Tuning an antibody against an AlpA family protein

The starting design is an antibody Fv, a pair of heavy and light variable domains, and the model cannot say with confidence how it sits on its target, an AlpA family phage regulatory protein from Moraxellaceae. All structures and binding outcomes here are computational estimates, and none has been measured.

Target sequence: MTNKNQPFTLPPQGVSRAKQILQLLPIGKTSFYKLVKEGKFPAPIKLGANTTVWRNADVLAWLESLEQQATA

Starting design: VH: EVQLLESGGGLVQPGGSLRLSCAASGFTLNTYDMSWVRQAPGKGLEWVSSIVAGKSYAYYADSVKGRFTISRDNSKNTLYLQMNSLRAEDTAVYYCARDYHLLSPNPRGMDVWGQGTTVTVSS VL: QAVLTQPASLSASPGASASLTCTLRSGINVGKSNIYWYQQKPGSPPQYLLRYLSDSWKQQGSGVPSRFSGSKDASANAGILLISGLQSEDEADYYCMIRRVLVHVFGGGTKLTVL

Antibody residues carry H: for the heavy chain or L: for the light chain, and target residues have no prefix. Numbering runs sequentially along each chain. Each trial makes a mutation in the current lead, the best design so far, and is judged against it.

Trial 1. Q: What does H:L103M do in CDR-H3? A: The modelled interaction gets stronger, and this variant becomes the current lead. The antibody now has a defined pose, with H:M103 against L25, P26, I27, W62 and L66. Flexible, unbranched methionine may fit this hydrophobic patch better than leucine, though the start offers no reliable contacts for comparison.

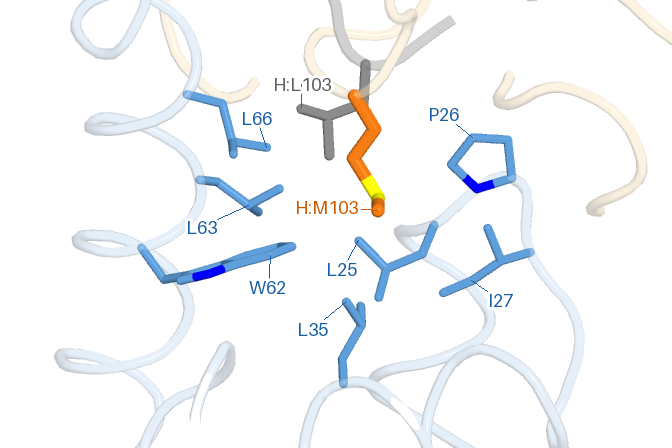
H:L103M, with the old side chain gray, the new one orange and target residues, including L25, I27 and W62, blue. Throughout, dashed lines are the polar contacts of just the one model drawn; the text follows the consensus of the predictions, so the two can differ.

Trial 2. Q: What about aspartate at the same position, H:M103D? A: By the model, binding is far less likely. Methionine lay among nonpolar side chains, whereas the aspartate variant cannot be placed reliably. Burying a negative charge there is probably too costly, and methionine stays.

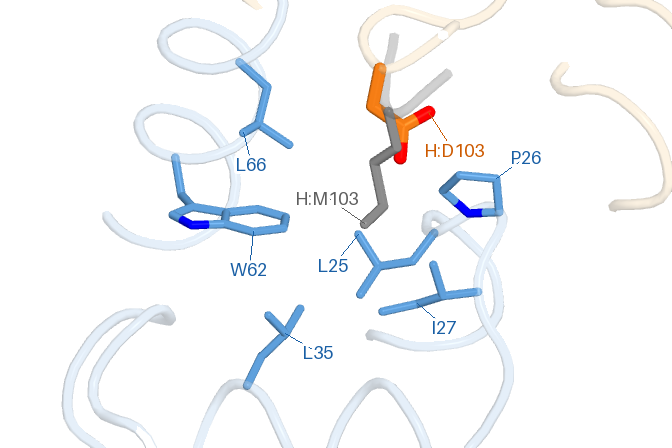
H:M103D beside target residues L25, P26, I27, W62 and L66.

Trial 3. Q: How does L:L53W in CDR-L2 fare? A: It greatly weakens the modelled interaction and is dropped. Leucine only grazes A70, yet with tryptophan the whole pose becomes uncertain. So small a contact hardly explains the loss, though the large ring may lack room.

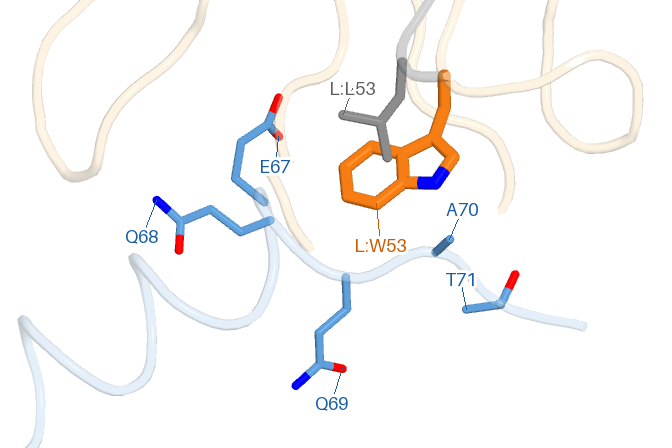
L:L53W with the target stretch from E67 to T71.

Trial 4. Q: What follows from H:K55L in CDR-H2? A: Predicted binding is much weaker, so lysine stays. It hydrogen bonds to the backbone of L22, L25 and I27 and rests against Q23, where a target helix runs into a loop. Leucine's side chain cannot donate such bonds, which may be why no clear pose emerges.

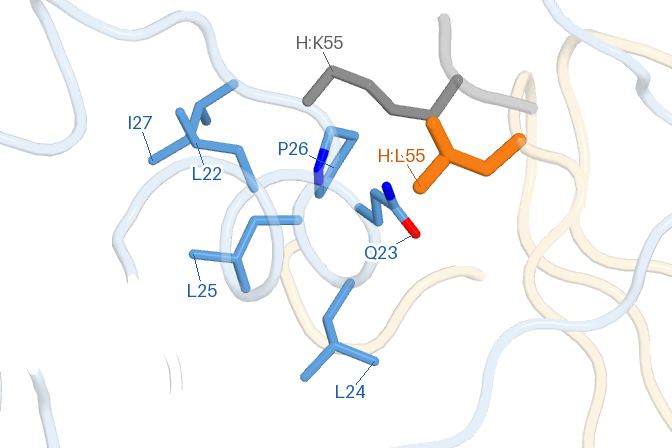
H:K55L with target residues L22 through I27.

Trial 5. Q: What happens with H:L102W in CDR-H3? A: The model finds this variant far less likely to bind, and it is set aside. Leucine sits against L66 and E67 on a target helix, while tryptophan leaves the placement unresolved. The site may be too tight for a bulky ring.

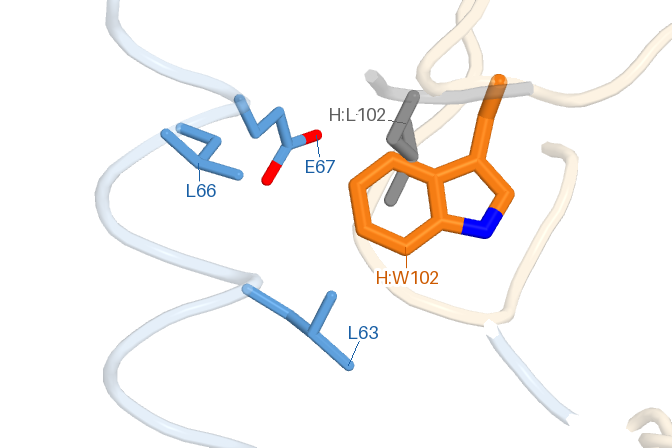
H:L102W near target residues L63, L66 and E67.

Trial 6. Q: And L:S54W in CDR-L2? A: The modelled interaction gets weaker, so serine remains. It has no consistent target contact, and the tryptophan variant has no dependable pose. The contacts leave this result unexplained.

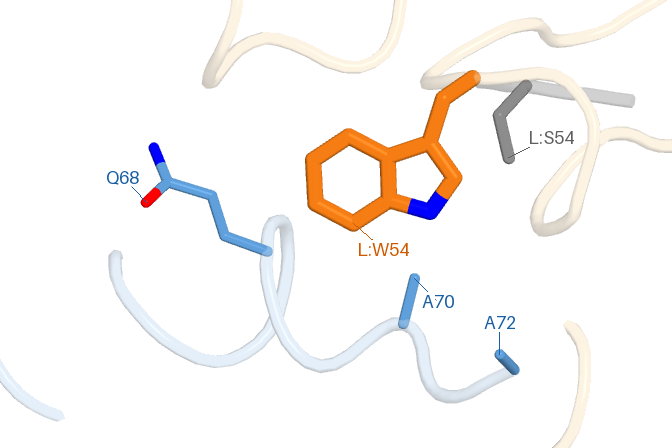
L:S54W with target residues Q68, A70 and A72.

Trial 7. Q: What is the effect of L:R100Y in CDR-L3? A: Binding becomes less likely in the model, and arginine is retained. It forms a salt bridge with E64, while tyrosine finds no steady partner. H:V52 also loses contact with L25. Removing the positive charge opposite E64 is a plausible cause.

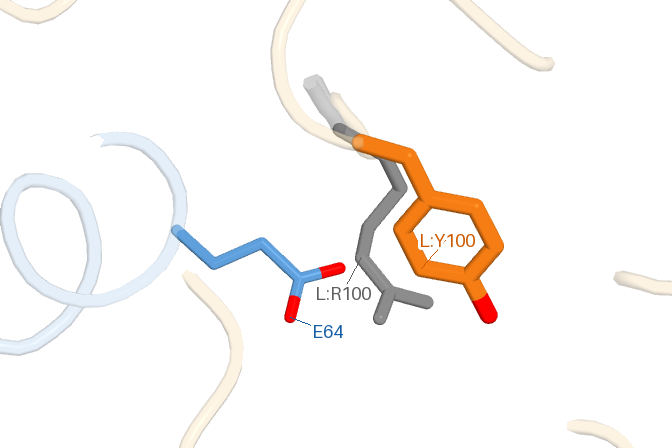
L:R100Y and target residue E64.

Trial 8. Q: How does H:V52I in CDR-H2 compare? A: The modelled interaction is essentially unchanged, and the current lead keeps valine. Valine touches L24, L25 and P26, while isoleucine touches only L24, and framework residue H:Y60 loses its contact with P7. A shorter list of contacts need not mean a poorer prediction.

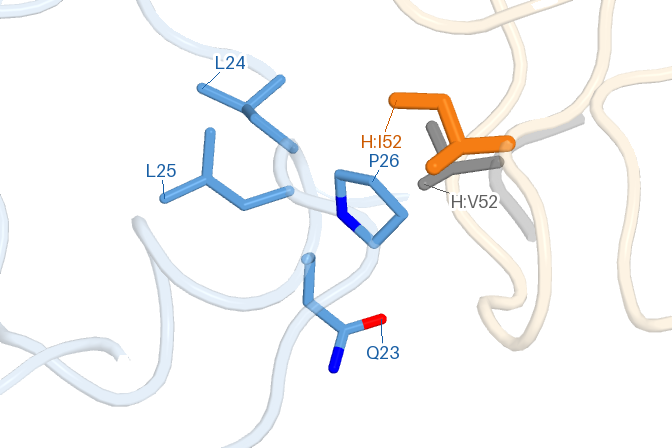
H:V52I with target residues Q23 through P26.

Trial 9. Q: What does L:L102F do in CDR-L3? A: This variant is more likely to bind, by the model, and becomes the current lead, with H:M103 still in place. Leucine only brushes L24, but phenylalanine settles against L24 and L60. Its larger ring seems to fill hydrophobic space that leucine leaves open.

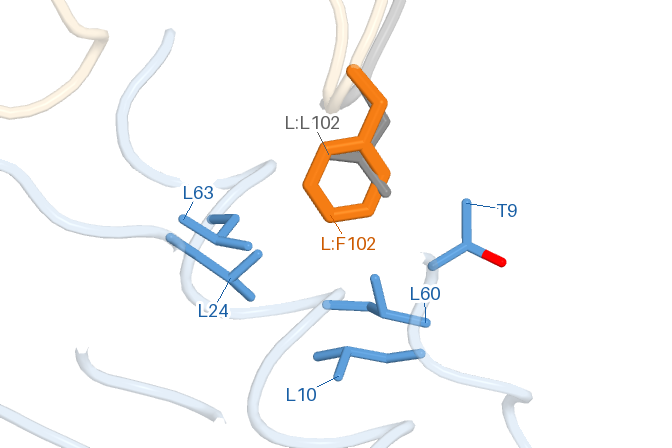
L:L102F among target residues including L24, L60 and L63.

Trial 10. Q: What comes of H:V52Q? A: The modelled interaction gets far weaker, and valine stays. Its contacts with L24, L25 and P26 give way to an uncertain pose. Since isoleucine is tolerated, glutamine's polar amide or longer reach probably suits this nonpolar surface poorly.

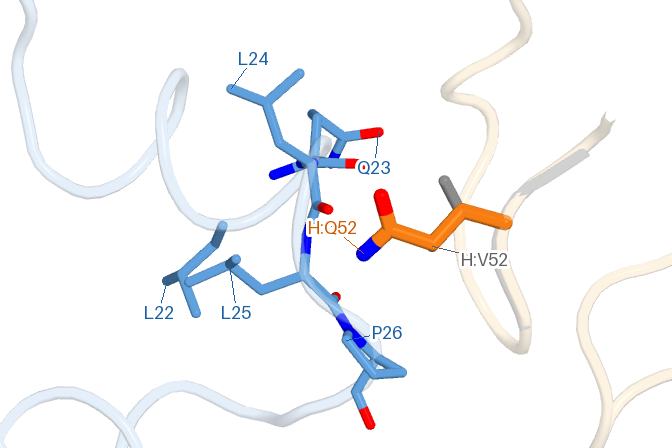
H:V52Q laid onto the earlier design's pose, with target residues L22 through P26.

Trial 11. Q: How does H:K55G turn out? A: Predicted binding weakens sharply, and the mutation is discarded. Glycine loses lysine's bonds to the L22, L25 and I27 backbone and scarcely reaches Q23. A new hydrogen bond from H:S56 to Q23 does not make up the difference. Together with the leucine result, this points to lysine's charged tip as the important feature.

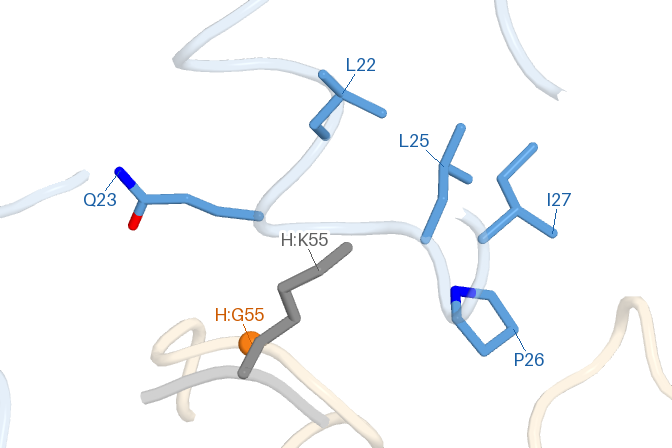
H:K55G with target residues L22, Q23, L25, P26 and I27.

Trial 12. Q: What about H:H101M in CDR-H3? A: The model rates binding much less likely, so histidine remains. It hydrogen bonds to the L24 backbone and lies against L25 and P26, whereas methionine just skims P26. Elsewhere, H:V52 loses L24 while L:R100 gains packing against E64. The site appears to favor histidine's ring and hydrogen bond over a flexible nonpolar chain.

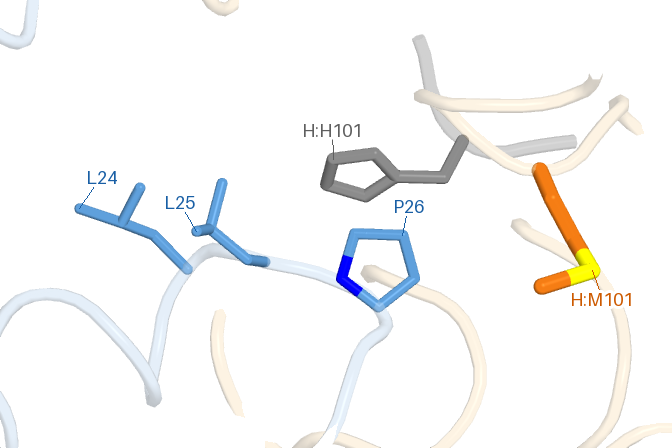
H:H101M beside target residues L24, L25 and P26.

Trial 13. Q: What happens with H:P107R in CDR-H3? A: The modelled interaction strengthens, and the mutation joins the current lead. Proline has no lasting target contact, but arginine forms a salt bridge with E67 and hydrogen bonds to the backbone of L66 and Q69. Nearby, L:Y36 gains contact with E67, while L:N34 loses its bond to that residue's backbone. A long, positive hydrogen bond donor seems well matched to this acidic helix end.

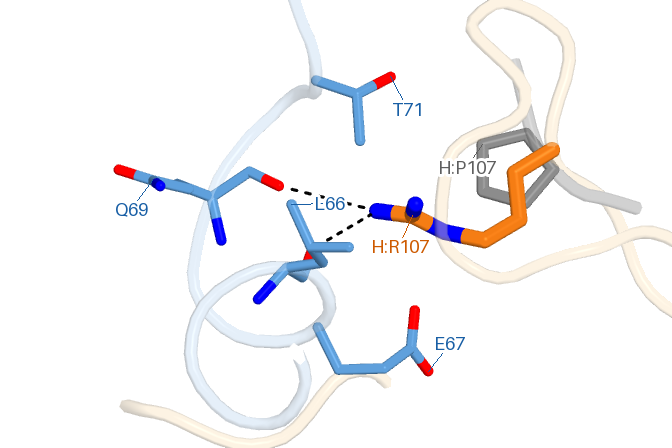
H:P107R with target residues L66, E67, Q69 and T71.

Trial 14. Q: How does H:L102W fare now that L:F102 and H:R107 are present? A: Once again the modelled interaction is far weaker, and leucine stays. With tryptophan replacing the side chain that meets L66 and E67, no trustworthy pose remains. Gains elsewhere apparently do not offset a poor fit here.

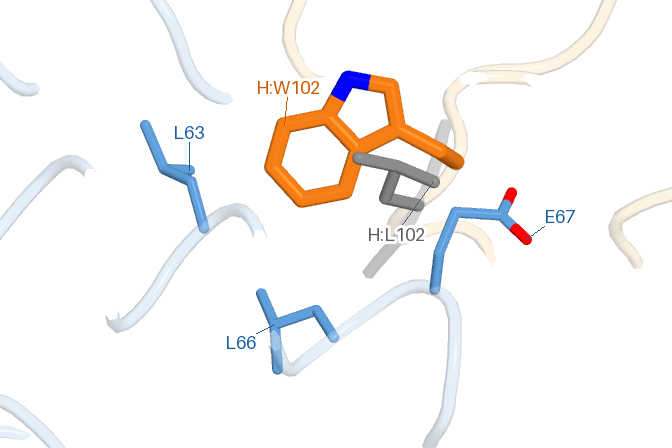
H:L102W with target residues L63, L66 and E67.

Trial 15. Q: And phenylalanine there, H:L102F? A: Binding is much less likely by the model, so the current lead stands. The ring contacts L63 and E67 in place of leucine's L66 and E67, and L:N34 regains its bond to the E67 backbone. Both aromatic replacements do badly, suggesting that leucine's size and shape matter beyond its hydrophobicity.

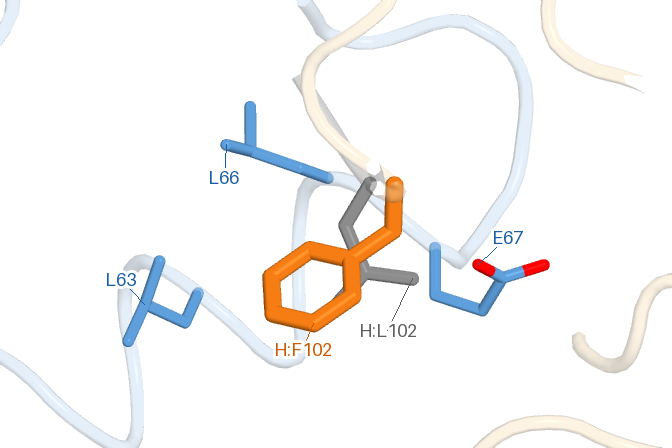
H:L102F beside target residues L63, L66 and E67.

Trial 16. Q: What is the effect of H:Y57L in CDR-H2? A: It weakens the modelled interaction, and tyrosine is kept. Leucine preserves the packing against F8, Q23 and L24 but loses the hydrogen bond to the F8 backbone, and H:V52 loses contact with L24. Tyrosine's hydroxyl probably contributes, though its ring may matter too.

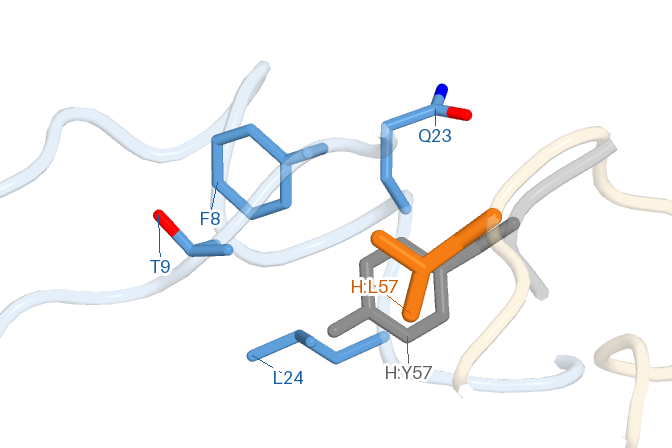
H:Y57L with target residues F8, T9, Q23 and L24.

The best design overall is the one from trial 13, carrying H:L103M + L:L102F + H:P107R. By the model it is far more likely to bind than the start, although confidence in its predicted interface is only moderate.

Final design: VH: EVQLLESGGGLVQPGGSLRLSCAASGFTLNTYDMSWVRQAPGKGLEWVSSIVAGKSYAYYADSVKGRFTISRDNSKNTLYLQMNSLRAEDTAVYYCARDYHLMSPNRRGMDVWGQGTTVTVSS VL: QAVLTQPASLSASPGASASLTCTLRSGINVGKSNIYWYQQKPGSPPQYLLRYLSDSWKQQGSGVPSRFSGSKDASANAGILLISGLQSEDEADYYCMIRRVFVHVFGGGTKLTVL

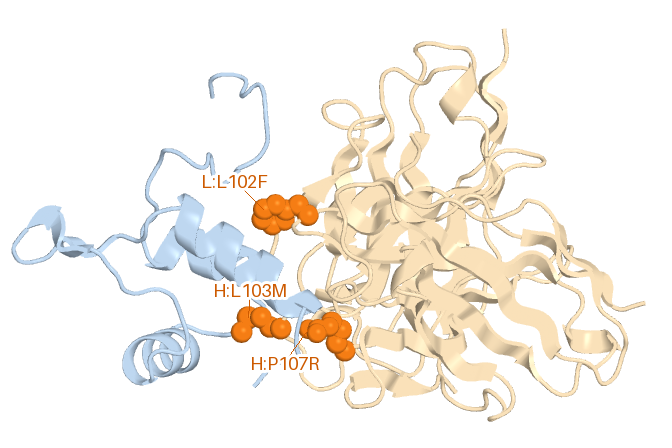
The whole final complex, with the target pale blue, the antibody pale orange and the side chains that differ from the start as orange spheres.

So what does this target want from a binder? The predictions favor closely fitted nonpolar side chains on its hydrophobic surface. In the final complex, H:M103 meets L25, I27 and W62, H:L102 meets L66, and L:F102 meets L60. H:V52 covers L24 and L25, and isoleucine does about as well at that position.

Around this core, the predictions favor hydrogen bonds to the target backbone: H:K55 and H:H101 along the L22 to I27 stretch, H:Y57 at F8, and H:R107 at L66 and Q69. They also favor positive charge opposite the acidic helix, with L:R100 pairing with E64 and H:R107 with E67. L:N34 and L:Y36 hydrogen bond to E67 as well, though no trial tests them.

The changes to avoid, by the model, are aspartate at H:103, glutamine at H:52, aromatic rings at H:102, tryptophan at L:53 or L:54, and replacements that strip the tested backbone bonds or the E64 salt bridge. Larger side chains are predicted to help where they reach a chemically matching partner, as at L:102 and H:107.